Biochemist: How does a binder grip a site made mostly of loops, where acidic side chains and exposed backbone sit beside aromatic rings? The target is an LppP/LprE family lipoprotein from Gordonia: MNRRALYVSITAAAMACSLAACNTAQPHTATPSSEVNEPTATISTTATGVDTAPQIASGEPTPNPTAVTTTTQPAAPYGSGHGLCFDLNSRLAKDSMESLGVDSNGGQWQVDGASNHPLSGGCGLDWLKVDGSGFGDATYTSRVLLFQGGAFVGTVEPHEYSYTSIAGDTLESVTVKYRWLRSDDPFCCPQGGPTTVTASVSNGSIVRDGQFPPPVK

The starting minibinder is: MDKEERKKRLRLDLKHLEKIIEEYERGEQPEEPPELHYPSPNGSKPKGIDNLEDAKEAYEVVKELLKK

The predicted pose of the binder on its target:
């Protein structure tokens, strides 16, 4: 029986319940109003009331306000660390993986890779690819988890798929490539695909452009 | 996947690896060596096949899997 339609229903229900209500309260980071390149002109020359500079007039040096250049940076997002917008060792990473439960064969999800966006470049979309450990062959499945503003937003895929790889990313998107076995393919060498999906997050919702693998029969 | 289908695919893997091994032994470079990892007993995902020794190792791993 090809009951893949049930997957769609479950996915929609999960999205509606959790995300809309609770987490709008945690936009810890995405204050990208740091188009800082312009406000640099506000380096205050207000030498306000702090001329501890010696007023001793024996050499006539004018008091010289020492301008402290303080760049206001957005606060690091929850889950950041080690100079990165998303830290694999963070509680955010751990909790998001646990929320997935186990893979379709009862195995734990294991980290394969993650985004490497440095805090210094500003933060946007981060991702974590995990692979299922419950498989004994090359058909192990993967999920790509997405994070924005210190919050786990969801996964790129509606279903766990095998033969998943990261084709690239930007600060605000990730492109995932999928392949699949055709009826006579060896495990090494799926001839299905490739297809790609580019995912981003807009207003807390995942936007996906591309095609996922066809339904499993 | 049922056991019979898995064994069929493992046999296809062996046939593909035999071809790759023969190409390396002739001093050839396969045009597009497999990029996907074969499964390993300890859950590690070995790198792709870049040379004759990799191909021979993968062949033995697939042979052992086929016995299960």
């Amino acid at each position: 029986m090809n009951r893949r339609a049930l997957y769609v229903s479950i996915t929609a229900a999960a999205m509606a319940c959790s995300l809309a209500a609770c987490n709008t309260a945690q936009p810890h980071t995405a204050t990208p109003s740091s188009e800082v390149n312009e406000p640099t002109a506000t380096i205050s020359t207000t030498a306000t009331g702090v001329d501890t500079a010696p007023q001793i007039a024996s050499g006539e040096p004018t008091p010289n306000p020492t301008a402290v250049t303080t760049t206001t940076q957005p606060a690091a997002p929850y889950g950041s660390g080690h100079g990165l917008c998303f830290d694999l060792n963070s509680r955010l990473a751990k909790d998001s993986m646990e929320s997935l439960g186990v893979d379709s064969n009862g195995g734990q999800w294991q980290v394969d890779g993650a985004s490497n966006h440095p805090l210094s470049g500003g933060c946007g979309l981060d991702w974590l690819k995990v692979d299922g450990s419950g498989f004994g062959d090359a058909t192990y499945t993967s999920r790509v988890l997405l994070f924005q503003g210190g919050a786990f937003v969801g996964t790129v895929e509606p279903h766990e798929y095998s033969y998943t790889s990261i084709a690239g990313d930007t600060l605000e998107s990730v492109t995932v490539k999928y392949r699949w076995l055709r009826s006579d393919d060896p495990f090494c060498c799926p001839q299905g695909g490739p297809t790609t999906v580019t995912a981003s997050v807009s207003n807390g919702s995942i936007v996906r452009d591309g095609q996922f693998p066809p339904p499993v029969k | 996947m049922d056991k019979e289908e898995r064994k069929k695919r493992l046999r296809l893997d062996l046939k593909h690896l035999e071809k790759i091994i023969e190409e390396y032994e002739r001093g050839e470079q396969p045009e597009e060596p497999p990029e996907l990892h074969y499964p390993s007993p300890n859950g590690s995902k070995p790198k792709g096949i870049d040379n004759l020794e990799d191909a021979k190792e993968a062949y033995e791993v697939v042979k052992e899997l086929l016995k299960k």

Structural biologist: Every structure and outcome here is computed rather than measured. The binder has 68 residues, so all higher numbers belong to the target. At the start, its first helix lies against the target loop around Phe187, and a long binder loop reaches toward Asp137. Each step mutates the best design so far, the template.

Biochemist: What does Asn42→Pro do in that long loop?

Structural biologist: Predicted affinity holds level, so the template stays. The pose shifts, but neither residue makes a lasting contact with the target.

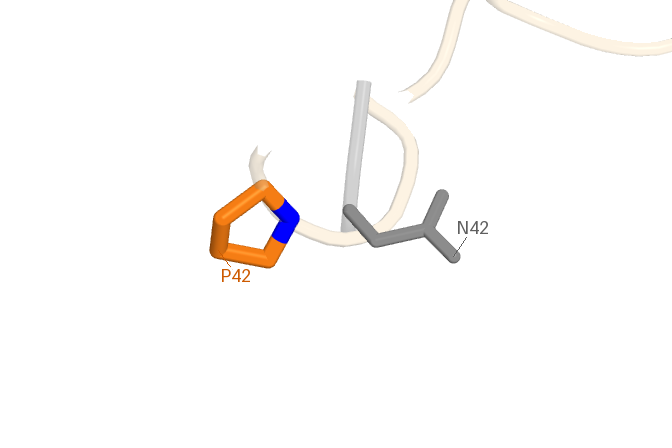
Asn42→Pro, with the old side chain gray and the new one orange; target residues, blue in close-ups, are too distant to appear here. Here and below, any dashes link polar atoms that lie close in one sampled model; the text counts only contacts that most of the models share.

Biochemist: And nearby Pro39→Ala?

Structural biologist: Again there is no real predicted change, and proline stays. It rests against Asp137, which alanine only grazes, so that packing seems to contribute little.

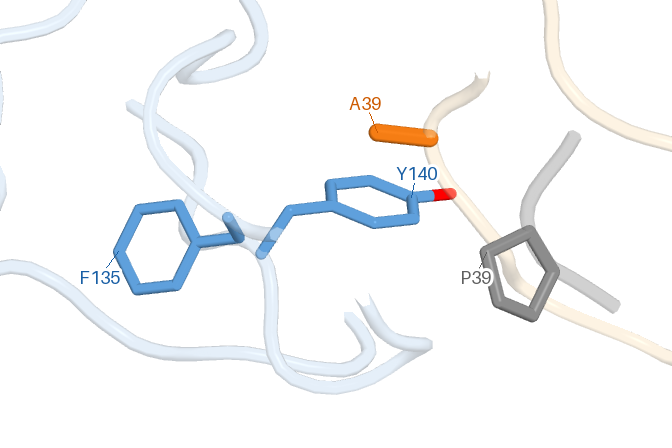
Pro39→Ala, with target Phe135 and Tyr140.

Biochemist: What about Leu10→Met in the first helix?

Structural biologist: The prediction is much the same, and leucine is retained. Both side chains lie against Phe187, suggesting that either aliphatic shape can cover the ring.

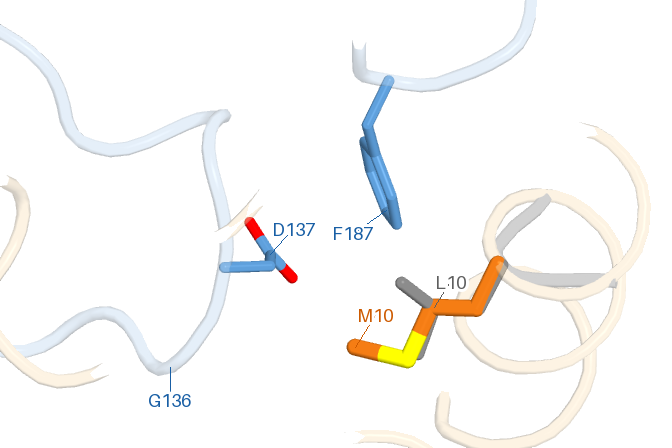
Leu10→Met, with target Gly136, Asp137 and Phe187.

Biochemist: Lys8→Phe with Leu12→Ile, on the same helix?

Structural biologist: Predicted affinity falls, and both are dropped. Phenylalanine cannot replace the salt bridge from Lys8 to Asp184, while isoleucine keeps leucine's contact with Pro186 but loses Asp184. A looser hold on that acidic residue may explain the loss.

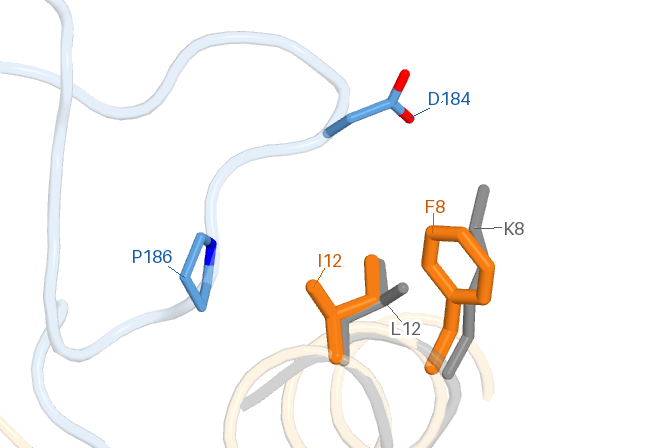
Lys8→Phe and Leu12→Ile, with target Asp184 and Pro186.

Biochemist: How about Arg9→Glu, Leu10→Phe, Asp13→Phe and Tyr38→Val?

Structural biologist: That brings a large predicted loss, leaving the template unchanged. There, Arg9 hydrogen-bonds to the backbone of Arg182 and Asp185, and Asp13 to that of Phe187 and Cys188. Reversing one charge and removing the other probably disrupts those bonds, but the variant cannot be placed reliably.

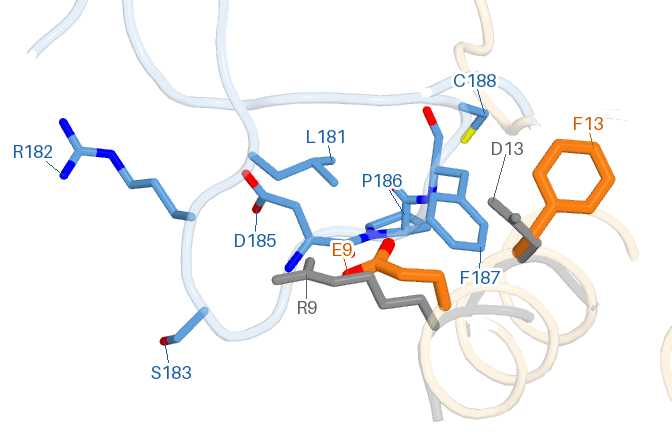
Arg9→Glu and Asp13→Phe overlaid on the template's pose, with target Arg182, Asp185, Phe187 and Cys188.

Biochemist: Back in the loop, Leu36→Val and Pro39→Gly?

Structural biologist: Predicted affinity rises, and this becomes the template. Valine has less contact with Cys188 than leucine had, while Gly39 trades proline's packing on Asp137 for a backbone hydrogen bond with Ala138. In the shifted pose, Glu35 pairs with Arg179, and Ser40 meets Gly136 and Asp137. Glycine may permit a backbone shape that proline and alanine disfavor, although the two mutations are not separated.

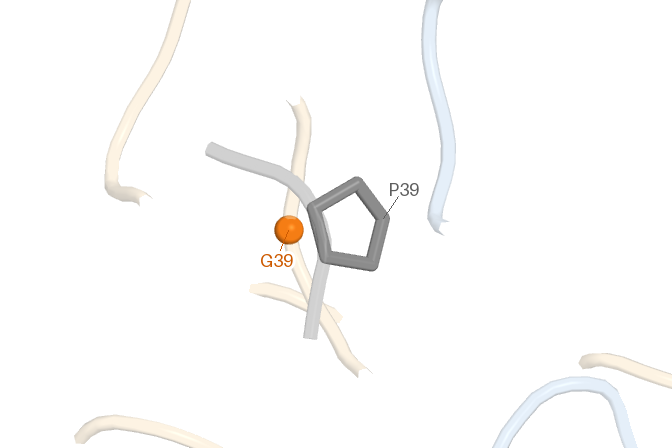
Pro39→Gly, with no target residue near enough to draw.

Biochemist: What follows from Asp13→Glu, Gln29→Ile, Pro33→Tyr and Lys45→Pro?

Structural biologist: Predicted affinity falls sharply, so none is kept. The longer Glu13 retains the hydrogen bond to Cys188 but loses the one to Phe187. In the loop, Pro45 gives up lysine's salt bridges to Asp112 and Asp131 and its contact with Tyr140. Either loss could matter. Tyr33 gains a contact with Cys189, evidently too little to compensate, and position 29 stays off the interface.

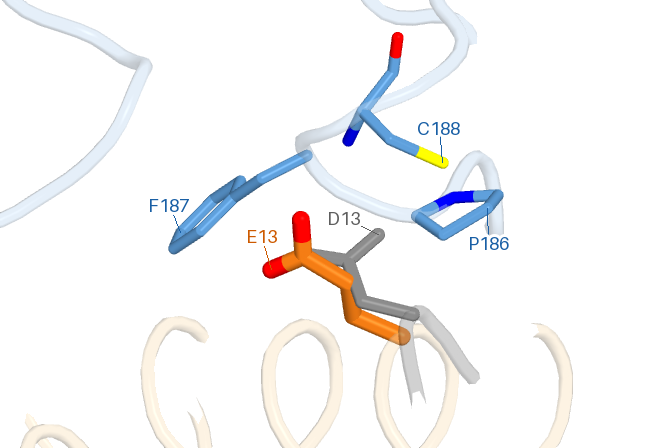
Asp13→Glu, with target Pro186, Phe187 and Cys188.

Biochemist: And the loop mutations Val36→Pro, His37→Lys, Ser40→Ala and Asn42→Pro?

Structural biologist: They give a predicted gain, and all four enter the template. Lys37 loses histidine's contacts with Cys188 and Pro190, but stays against Tyr163 and hydrogen-bonds to Tyr140. Ala40 exchanges serine's packing for a backbone bond with Ala138. Pro42 lies on Tyr140, whereas asparagine bonded to Ser133, and position 36 still just brushes Cys188. Engaging the tyrosines with a stiffer loop may outweigh the lost Glu35–Arg179 and Lys45–Asp131 salt bridges.

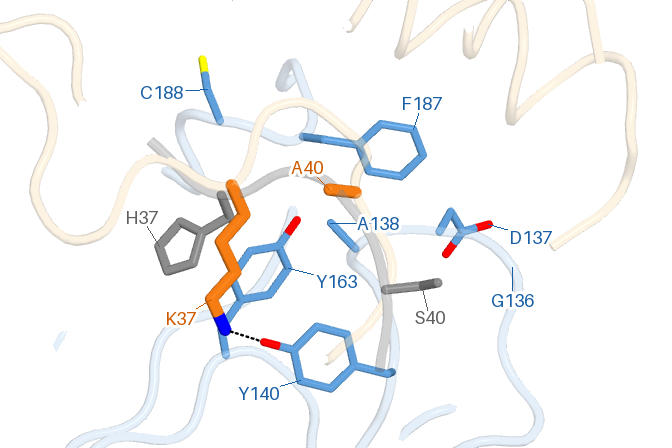
His37→Lys and Ser40→Ala, with target Ala138, Tyr140, Tyr163 and Cys188.

Biochemist: Next, Arg6→Met, Leu10→Arg, Tyr38→Gln and Ala40→Gly?

Structural biologist: A steep predicted loss rules these out. In the template, Arg6 and Leu10 both cover Phe187, Tyr38 touches Cys188, and Ala40 bonds to Ala138. A charge at position 10 may suit that ring less than leucine or methionine does, but there is no dependable pose to confirm it.

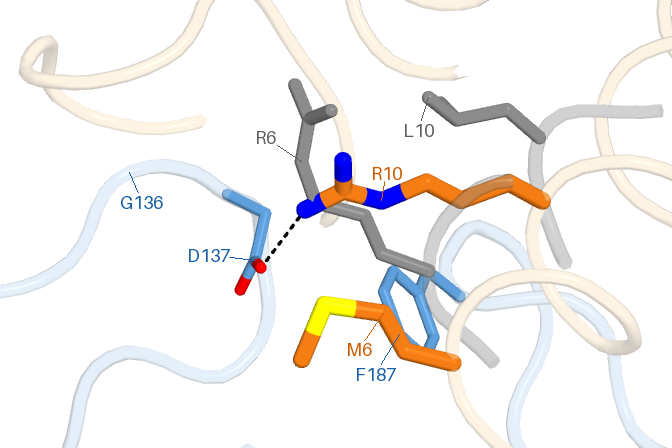
Arg6→Met and Leu10→Arg, with target Gly136, Asp137 and Phe187.

Biochemist: What of Pro36→Leu, Lys37→Arg, Ala40→Ser and Pro42→Asn?

Structural biologist: Predicted affinity falls, and the template stands. Leu36 regains packing on Cys188, and Arg37 still engages both tyrosines. However, Ser40 loses the Ala138 bond, Asn42 leaves Tyr140, and neighboring Pro41 comes off Gly136 and Asp137. That points tentatively to the stretch from 40 to 42.

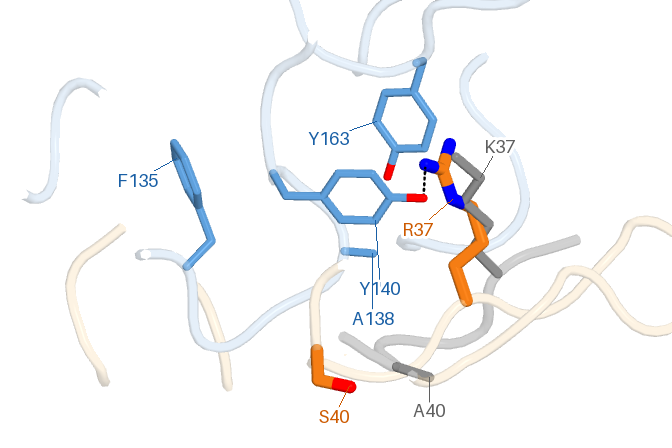
Lys37→Arg and Ala40→Ser, with target Phe135, Ala138, Tyr140 and Tyr163.

Biochemist: What does the charge reversal Glu22→Lys do?

Structural biologist: It leaves predicted affinity about where it was and is not adopted. Neither residue at this first-helix position has a stable target partner.

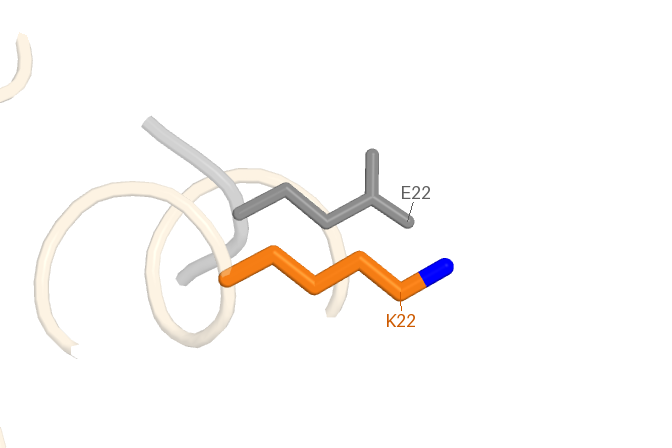
Glu22→Lys, with no target residue within drawing range.

Biochemist: Pro34→Arg together with Pro42→Asp?

Structural biologist: The predicted loss is large, so both loop prolines remain. Pro34 rests on Arg179 and Pro42 on Tyr140, and their replacements hold neither contact. The pose shifts, loosening Arg6 from Asp137 and Arg9 from Leu181. Glu35 gains salt bridges to Lys177 and Arg179, but packing and loop shape appear to matter more.

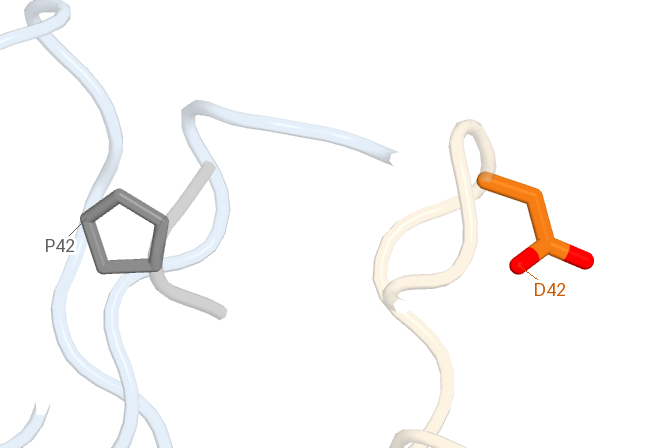
Pro42→Asp, with no target residue close enough to show.

Biochemist: How do Arg9→Trp, Leu10→Trp, Asp13→Tyr and Tyr38→Ile fare?

Structural biologist: Predicted affinity falls a long way, and they are discarded. No trustworthy pose emerges. Bulky rings plausibly crowd Phe187 and cannot reproduce the hydrogen bonds that Arg9 and Asp13 make to the target's backbone.

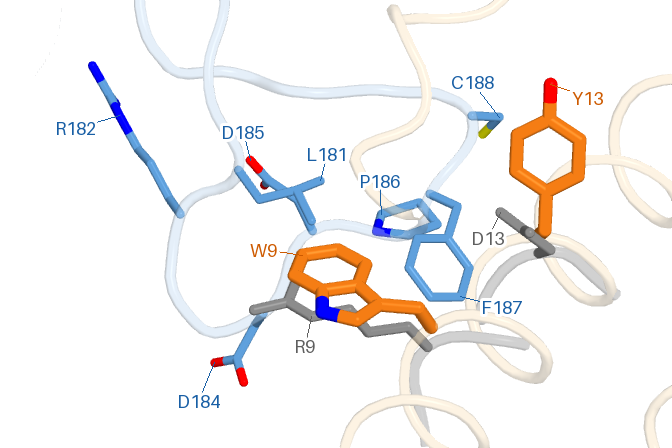
Arg9→Trp and Asp13→Tyr overlaid on the template's pose, with target Leu181, Arg182, Asp185, Phe187 and Cys188.

Biochemist: And Leu12→Lys, Glu35→Lys, Tyr38→Arg and Ala40→Ile?

Structural biologist: Another heavy predicted loss leaves the template as it is. The original residues touch Pro186, Ser165, Cys188 and Ala138, respectively. Putting charges at two packing positions may be costly, though the variant's placement is too uncertain to assign blame.

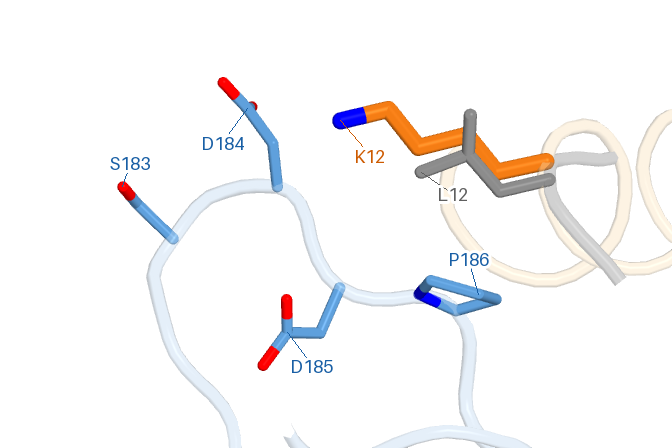
Leu12→Lys overlaid on the template's pose, with target Ser183 through Pro186.

Biochemist: What about Ile49→Pro, farther along the loop?

Structural biologist: Predicted affinity rises, making this the template. Neither residue steadily touches the target, so direct contacts do not explain it. Elsewhere, Pro34 meets Cys189, and Glu35 leaves Ser165 to lie against Tyr163 and pair with Arg179, while Ala40 loses its Ala138 bond. Proline may act indirectly by constraining the loop.

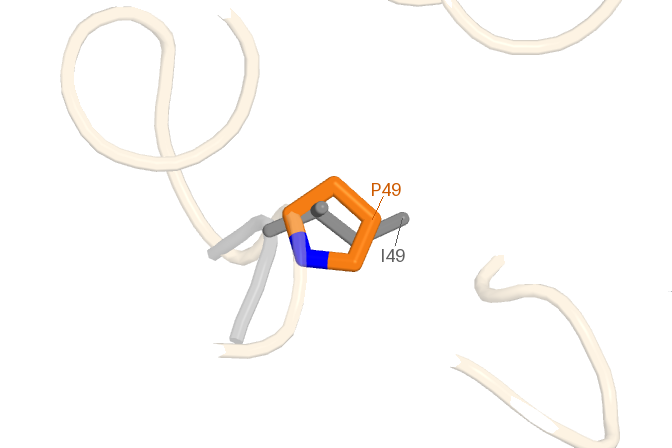
Ile49→Pro, with no target residue near enough to appear.

Biochemist: Then Asp13→Ala, Pro42→Ile, Glu64→Ala and Lys68→Glu?

Structural biologist: Predicted affinity falls steeply, and none carries forward. The pose is unresolved, but alanine lacks the carboxylate that bonds to Phe187 and Cys188, and isoleucine replaces the proline on Tyr140. These are likelier causes than the mutations at 64, in the second helix, and 68, at the chain's end, both outside the template's interface.

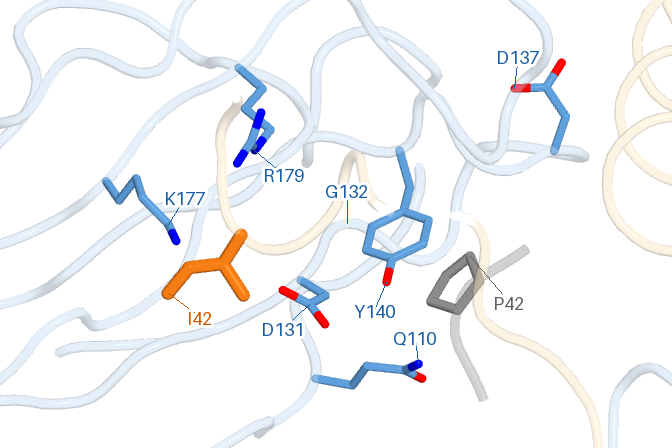
Pro42→Ile overlaid on the template's pose, with target residues including Gln110, Asp137 and Tyr140.

Biochemist: And Leu10→Lys, Leu12→Lys, Asp13→Ala and Glu64→Asp?

Structural biologist: This too is a large predicted loss and is set aside. Lysines replace the leucines covering Phe187 and Pro186, and the Asp13 carboxylate disappears again. The helix probably loses both packing and hydrogen bonds, though no reliable pose shows it.

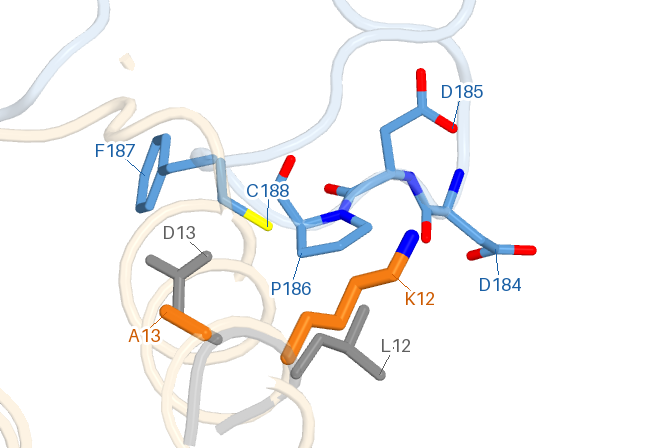
Asp13→Ala and Leu12→Lys overlaid on the template's pose, with target Asp184 through Cys188.

Biochemist: Which design comes out best overall?

Structural biologist: The one carrying Leu36→Pro, His37→Lys, Pro39→Gly, Ser40→Ala, Asn42→Pro and Ile49→Pro. Its predicted affinity is far above the start's, and its interface is modelled with confidence. Its sequence is: MDKEERKKRLRLDLKHLEKIIEEYERGEQPEEPPEPKYGAPPGSKPKGPDNLEDAKEAYEVVKELLKK

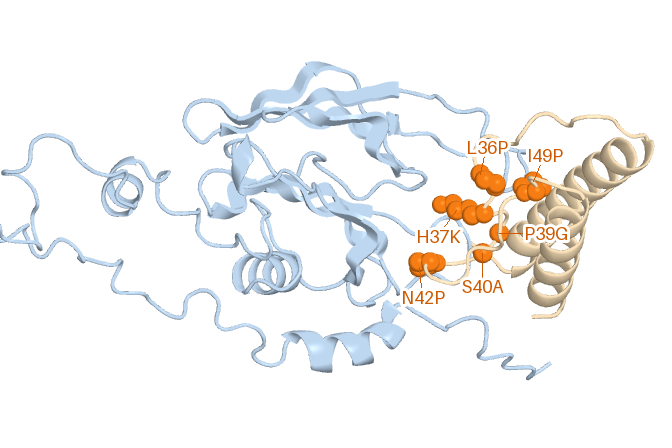
The final complex, with the target pale blue, the binder pale orange and side chains that differ from the start as orange spheres.

Biochemist: So what does this target want from a binder?

Structural biologist: The predictions favor a helix that grips the backbone of the Phe187 loop through Arg9 and the short carboxylate of Asp13. Around them, aliphatic residues at 10 and 12 cover Phe187 and Pro186, while Arg6 and Lys8 pair with Asp137 and Asp184.

In the binder's loop, where all the retained mutations lie, they favor Glu35 beside Arg179, Lys37 against Tyr140 and Tyr163, Gly39 bonded to Ala138, and Lys45 paired with Asp112. Prolines suit positions 34 and 42, where they pack on the target, and 49, probably for shape. The combinations to avoid put aromatic bulk at 9 and 13 or charges at 10 and 12, replace Asp13, or strip out the packing prolines. Those warnings come from grouped mutations, so each residue's share remains an inference.